# Mutating a minibinder against a MarR family regulator

The target is a DNA-binding transcriptional regulator of the MarR family from Actinomycetes, possibly a single domain of it. The site is a mostly helical surface with an adjoining loop.

Target sequence: MSGAMGWSGMPEQQPDGHGIVEPSTRIAYLVRMLANALNQQVEQALRPVGLTQAQLAALGQLAICAEGWLSGAELGRRAGITAQGMSTALAGLQSRGLVERGPHPSRGRVIRVWITEDGRRLLERAQRLTAPVDMRATALLSVDEQRQLREFLLRAMAGVGVQAPGTEETA

Starting binder, 64 residues with two helices facing the site: MTNEEQLEMVNGQIEFFQGELEEALESGDKELIKDARKALIETIELKILLEARIKREEEEEENQ

Predicted starting complex, target first:
């Protein structure tokens, strides 16, 4: 498609061979753009309930944990945020009566965190407020394409050392 | 989720936001009303997008 040899013009030495890559050709860049848009939409969706994404993650983990409680350290690991970020999130949740903390009755140095009934109610509402954001992200994909995208994302996550939620083994 | 399950879910989301808007209107809180109306409209738009995608899939299957 390029013209005859020597007629590419003076501005660039090679139309396709320059050192600048168009951002849209990089899958990692597209993933970052999508993640940023989704994060903004989730934050906007959560405005009526006044929850941060870290607080939503904490409530969600507490609601599904088998023992009915988690330590702040375990919450941070499951939510994928720093210890300081989780501490801040929990303080806000506790001040609103959405979680409580207390010593473990038989593990004296462990501080249990558990969700309250008010916390469960707010979590349910928050999940409904945010559910369309998740669905919109894949609305243009067929069911089969959604399944494939999930598999591709999980493999990409493994490649950069990110452990998928609920994954027991990786291929 | 199947296409039918996705349509059922988005219909439930619309009903949820209709309720959110009704509560916001009763409260008189202008910011809550604004947020609820926007969310409802966006969820209806999501349903339209989903329906269009499903229609394209059905047309492609008929042409095979």

Every structure and outcome here comes from a model that predicts structures, and none has been tested experimentally. Each mutant is made from, and compared with, the best binder so far, called the template.

## E to P at position 57

Q: What does proline do late in the binder's second helix?

A: It is predicted to destabilize the complex. The glutamate's contact with target S142 disappears, and proline, lacking a backbone amide hydrogen, may also disturb the helix.

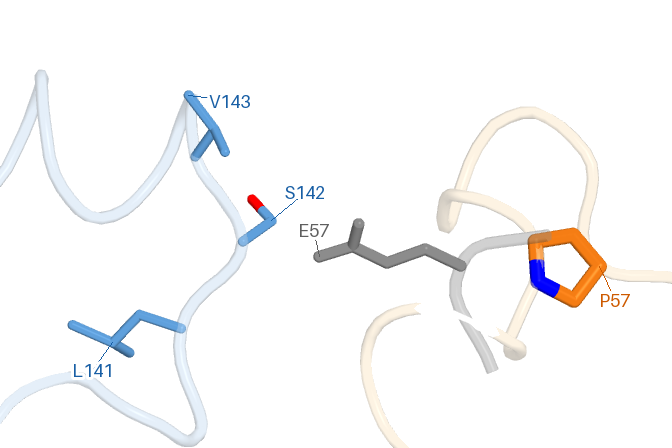
E to P at position 57, with the old side chain gray, the new one orange, and target L141, S142 and V143 blue. Here and below, any dashes link polar atoms that lie close in one sampled model; only those that persist from model to model count as bonds in the text.

## R to S at position 53

Q: How does serine compare with arginine one turn earlier?

A: The prediction is a less stable complex. Arginine lies along target L140, L141 and S142 and hydrogen-bonds to the backbone of A139 and L141. Serine keeps only the A139 bond, probably for lack of reach.

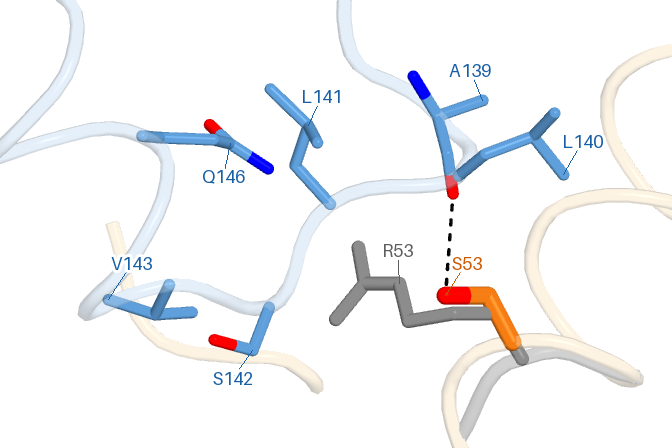
R to S at position 53, beside target A139 through V143.

## Q to W at position 6, F to W at 16, E to L at 42, T to W at 43

Q: What follows from three tryptophans and a leucine across both helices?

A: Together they are predicted to destabilize the complex. Binder W6 meets target M135, L42 meets target P132, and W43 hydrogen-bonds to the backbone of target R128. However, position 16 loses target L129, and binder Q13 and F17 lose target P132. The added bulk may displace existing packing.

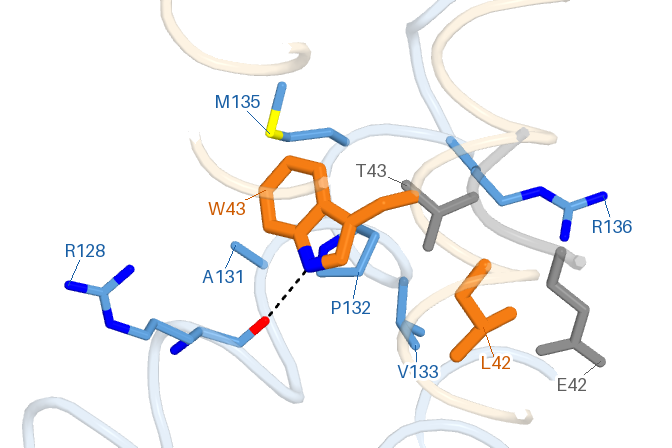
T to W at position 43 and E to L at 42, near target R128, P132 and M135.

## Q to S at position 13

Q: Does a smaller polar residue matter here in the first helix?

A: Predicted stability is about unchanged, so the template stays. Glutamine rests against target A131 and P132, which serine only grazes, suggesting that glutamine contributes little.

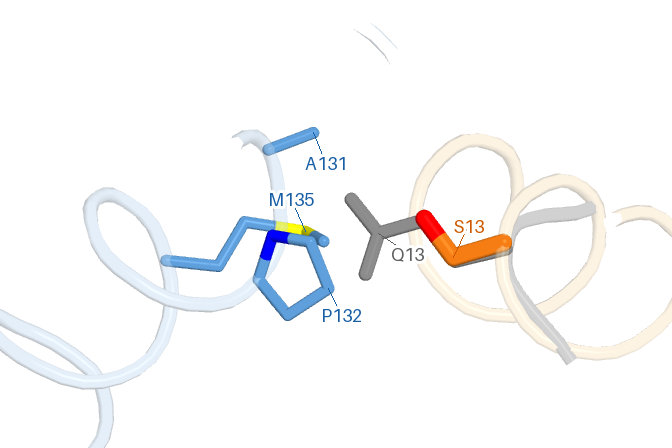
Q to S at position 13, facing target A131, P132 and M135.

## N to H at position 3, F to Y at 16, L to I at 46, R to H at 53

Q: How does this combination fare?

A: It is predicted to destabilize the complex greatly. The binder can no longer be placed reliably, so its new contacts are unknown. In the template, F16, L46 and R53 all engage the target, but no single mutation can be blamed.

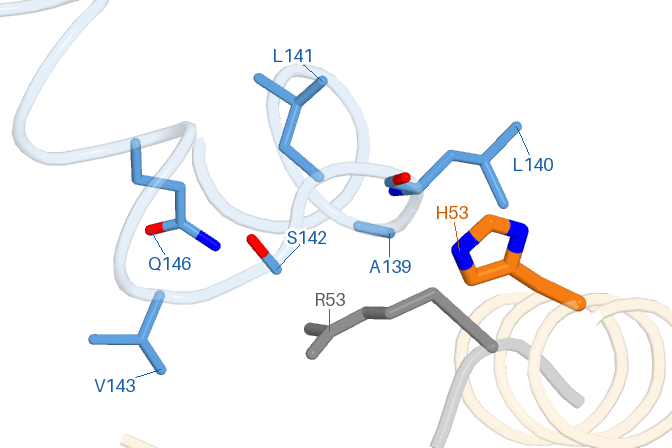
R to H at position 53, with target A139 through V143.

## E to Y at position 42

Q: What about an aromatic ring midway along the second helix?

A: This is predicted to stabilize the complex, and the mutant becomes the template. Glutamate only brushes target R136. Tyrosine lies against target Q41, P132, V133 and R136, hydrogen-bonding to Q41 and, through its backbone, to R136. Its ring plausibly suits this partly nonpolar patch. Binder E45 also gains a salt bridge to target R136.

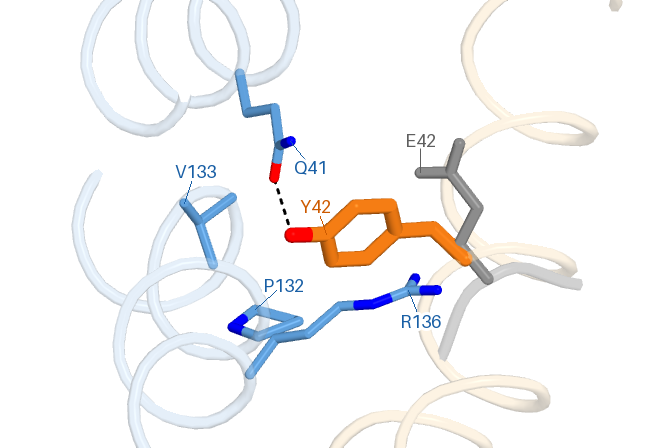
E to Y at position 42, among target Q41, P132, V133 and R136.

## Q to L at position 13

Q: What happens when this position turns hydrophobic?

A: The modelled complex is stabilized, and L13 joins Y42 in the template. Leucine keeps the contacts with target A131 and P132 and adds R128, although binder Y42 gives up some contacts. Alanine, proline and an arginine's carbon stem probably suit leucine better than a polar amide.

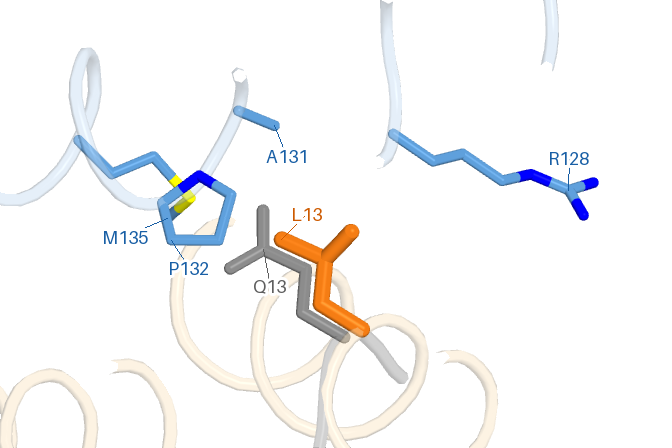
Q to L at position 13, near target R128, A131 and P132.

## E to D at position 31

Q: Does the length of this second-helix acid matter?

A: The prediction hardly moves, and the template is kept. Aspartate loses the salt bridge to target R47, which therefore seems dispensable.

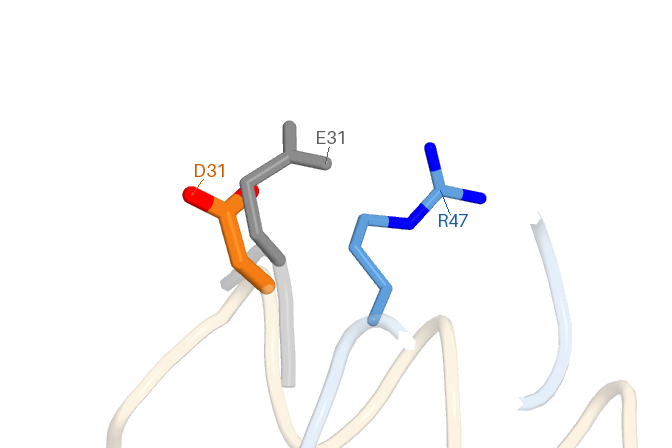
E to D at position 31, with target R47.

## N to L at position 3

Q: What does leucine do at the start of the first helix?

A: It is predicted to destabilize the complex strongly. Asparagine only skims target V143, leucine makes no lasting contact, and binder E57 loses target S142. These small changes do not explain so large an effect.

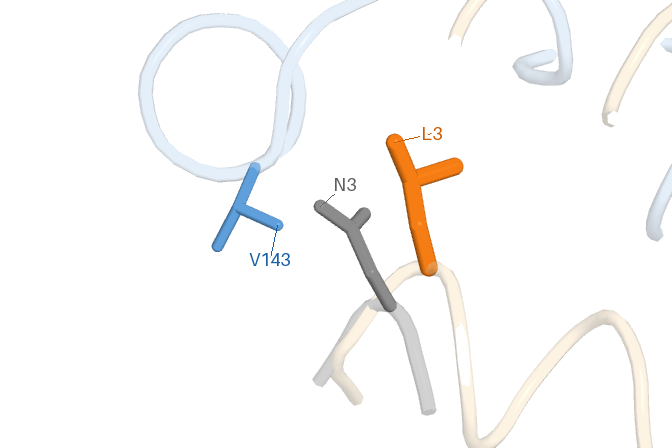
N to L at position 3, with target V143.

## M to I at position 1, L to F at 13, E to K at 20, E to F at 57

Q: What comes of two new rings, a charge reversal and a new first residue?

A: Destabilization is predicted. Binder F13 trades target R128 for M135, while positions 1 and 57 change their contacts little. Binder K20 replaces a salt bridge to target R125 with a nearby like charge, a plausible cause that is not tested alone.

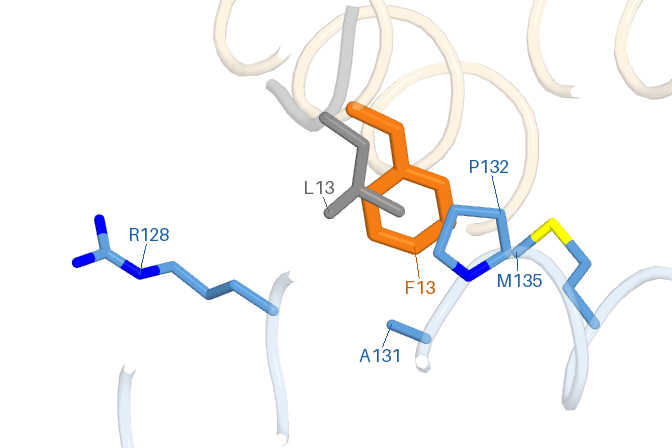
L to F at position 13, near target R128, A131, P132 and M135.

## M to V at position 1, M to W at 9, L to F at 50, E to D at 57

Q: How does the complex respond to two larger and two smaller side chains?

A: It is predicted to be much less stable. Binder W9 keeps target M135, F50 adds M135 to its contact with target A139, and D57 slips back from target S142. Crowding around M135 is possible, but the contacts give no clear explanation.

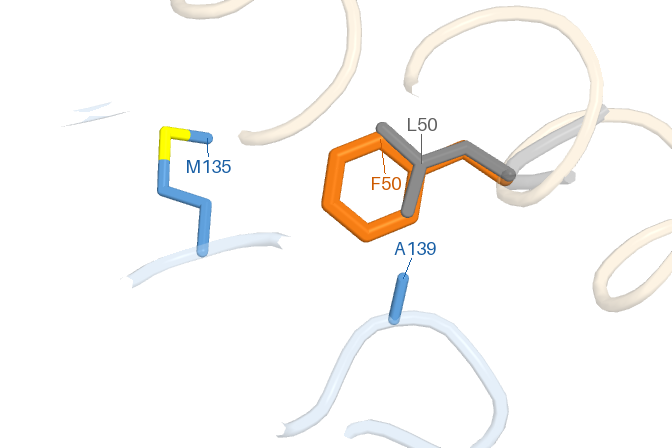
L to F at position 50, beside target M135 and A139.

## Q to F at position 6, F to L at 16, L to M at 49, E to Y at 57

Q: And these mutations, two in each helix?

A: They are predicted to destabilize the complex severely. Binder F6 settles against target M135, and M49 extends to target A139 and L140. Meanwhile, positions 13, 16 and 57 lose target A131, L129 and S142 respectively. Those losses may outweigh the gains.

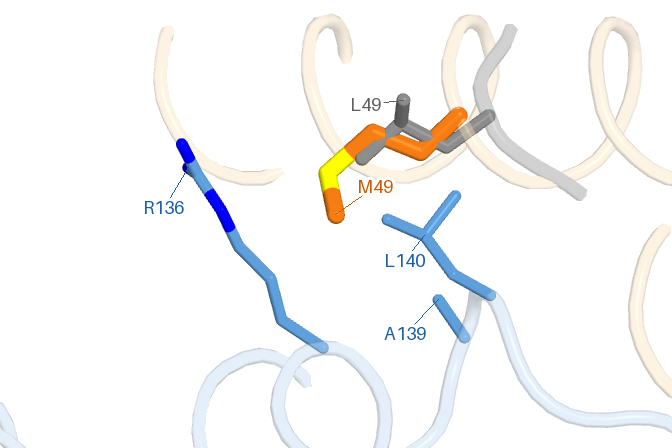
L to M at position 49, near target R136, A139 and L140.

## L to F at position 13

Q: What does this phenylalanine do on its own?

A: It leaves predicted stability about the same, and leucine stays. The ring keeps target A131 and P132 and swaps R128 for M135. The earlier mutant containing F13 therefore probably suffers from its other mutations.

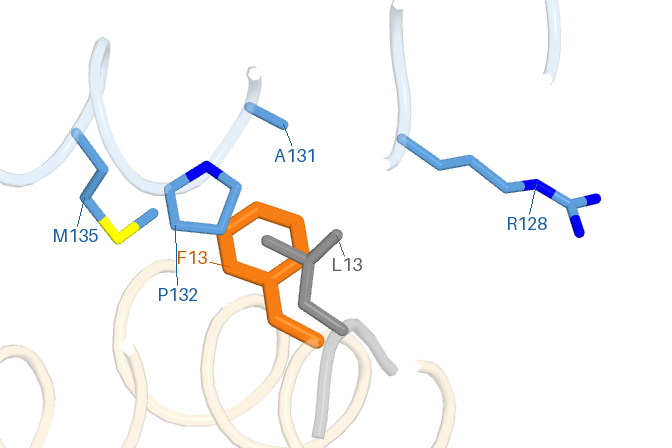
L to F at position 13, with target R128, A131, P132 and M135.

## L to A at position 13

Q: And alanine in the same place?

A: Alanine is predicted to destabilize the complex. It loses target R128 and A131 and scarcely reaches P132. Leucine's advantage apparently requires size as well as hydrophobicity.

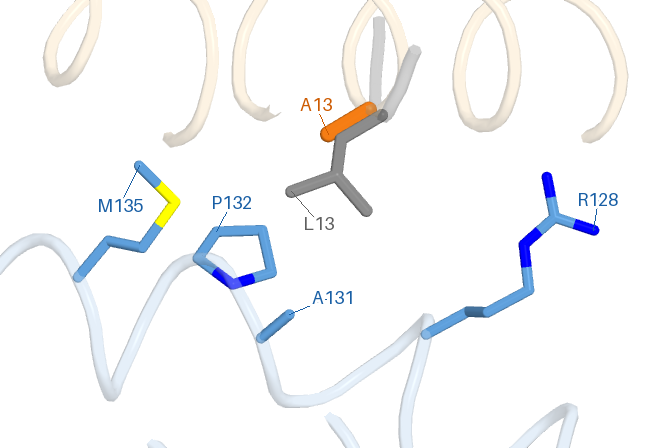
L to A at position 13, facing target R128, A131 and P132.

## E to K at position 22, D to F at 35, L to I at 50, E to D at 57

Q: What results from altering three acids and a leucine?

A: The set is predicted to stabilize the complex, and all four mutations enter the template. Binder F35 exchanges a salt bridge to target R47 for nonpolar contact with target A45, P48 and L129. Binder K22 has no lasting partner, I50 loosens from target A139, and D57 keeps target S142. Binder Q6 and R56 gain hydrogen bonds to target Q146 and the L140 backbone respectively. F35 is an appealing explanation, but no mutant isolates it.

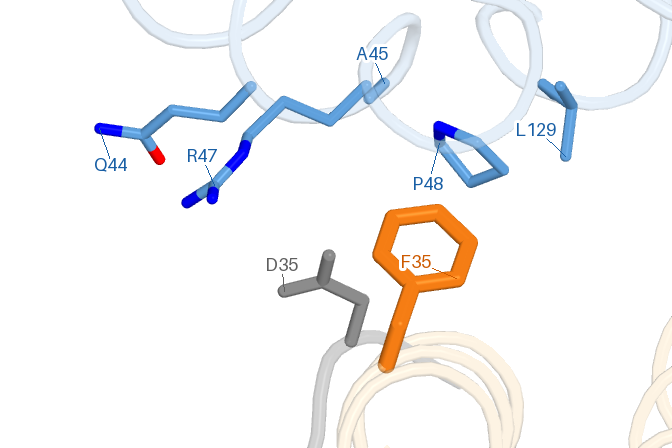
D to F at position 35, among target A45, R47, P48 and L129.

## L to Y at position 32

Q: What does another ring do one turn before binder F35?

A: It is predicted to be roughly neutral, so the template stands. Leucine grazes target P48, whereas tyrosine hydrogen-bonds to target R125. Such a bond may offer little over bonds to water.

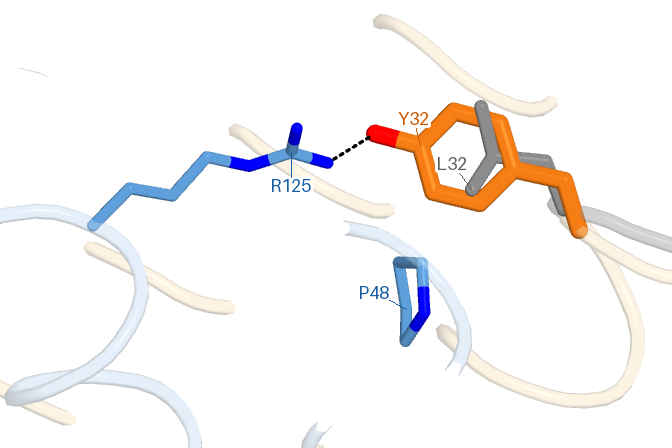
L to Y at position 32, with target P48 and R125.

## V to P at position 10

Q: How does proline fare within the first helix?

A: The computed complex is destabilized. Proline sits more firmly against target M135 than valine does, but binder Q6 loses its hydrogen bond to target Q146, perhaps because the helix distorts.

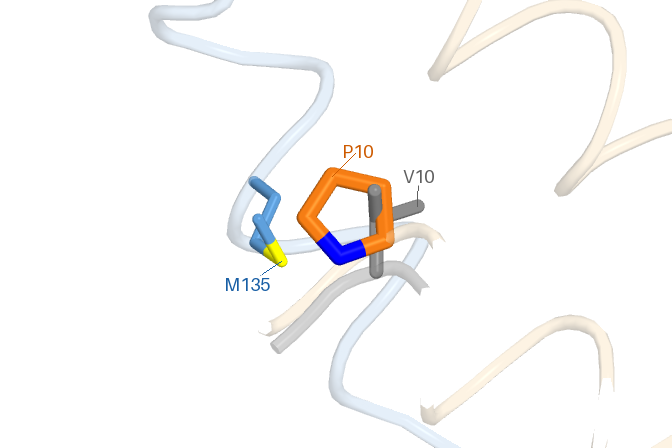
V to P at position 10, beside target M135.

## What the target wants from a binder

The best design is the last template, carrying L13, K22, F35, Y42, I50 and D57. Its complex is predicted to be far more stable than the starting one, and its interface is modelled with confidence.

Final sequence: MTNEEQLEMVNGLIEFFQGELKEALESGDKELIKFARKALIYTIELKILIEARIKRDEEEEENQ

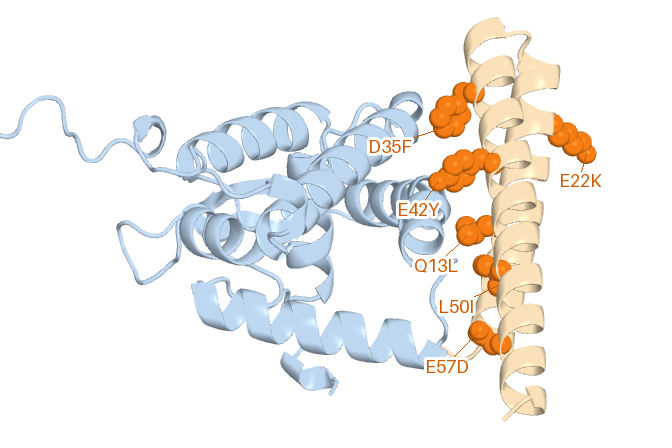
The final complex, with the target pale blue, the binder pale orange, and side chains that differ from the start as orange spheres.

The predictions favor a hydrophobic center around target P132, with leucine or phenylalanine at binder position 13, tyrosine at 42, and the retained F17 and L46. Binder M9, F16 and F35 extend this cover to target M135, L129 and P48. At the edges, they favor a long arginine at binder position 53 to bond with the target loop's backbone, and probably an acid at 20 opposite target R125.

They disfavor proline at helical positions 10 and 57, alanine in place of leucine at 13, serine at 53 and, for unclear reasons, leucine at 3. Added bulk appears to help where it covers available nonpolar surface, and is best avoided where it costs existing packing on target L129 and P132.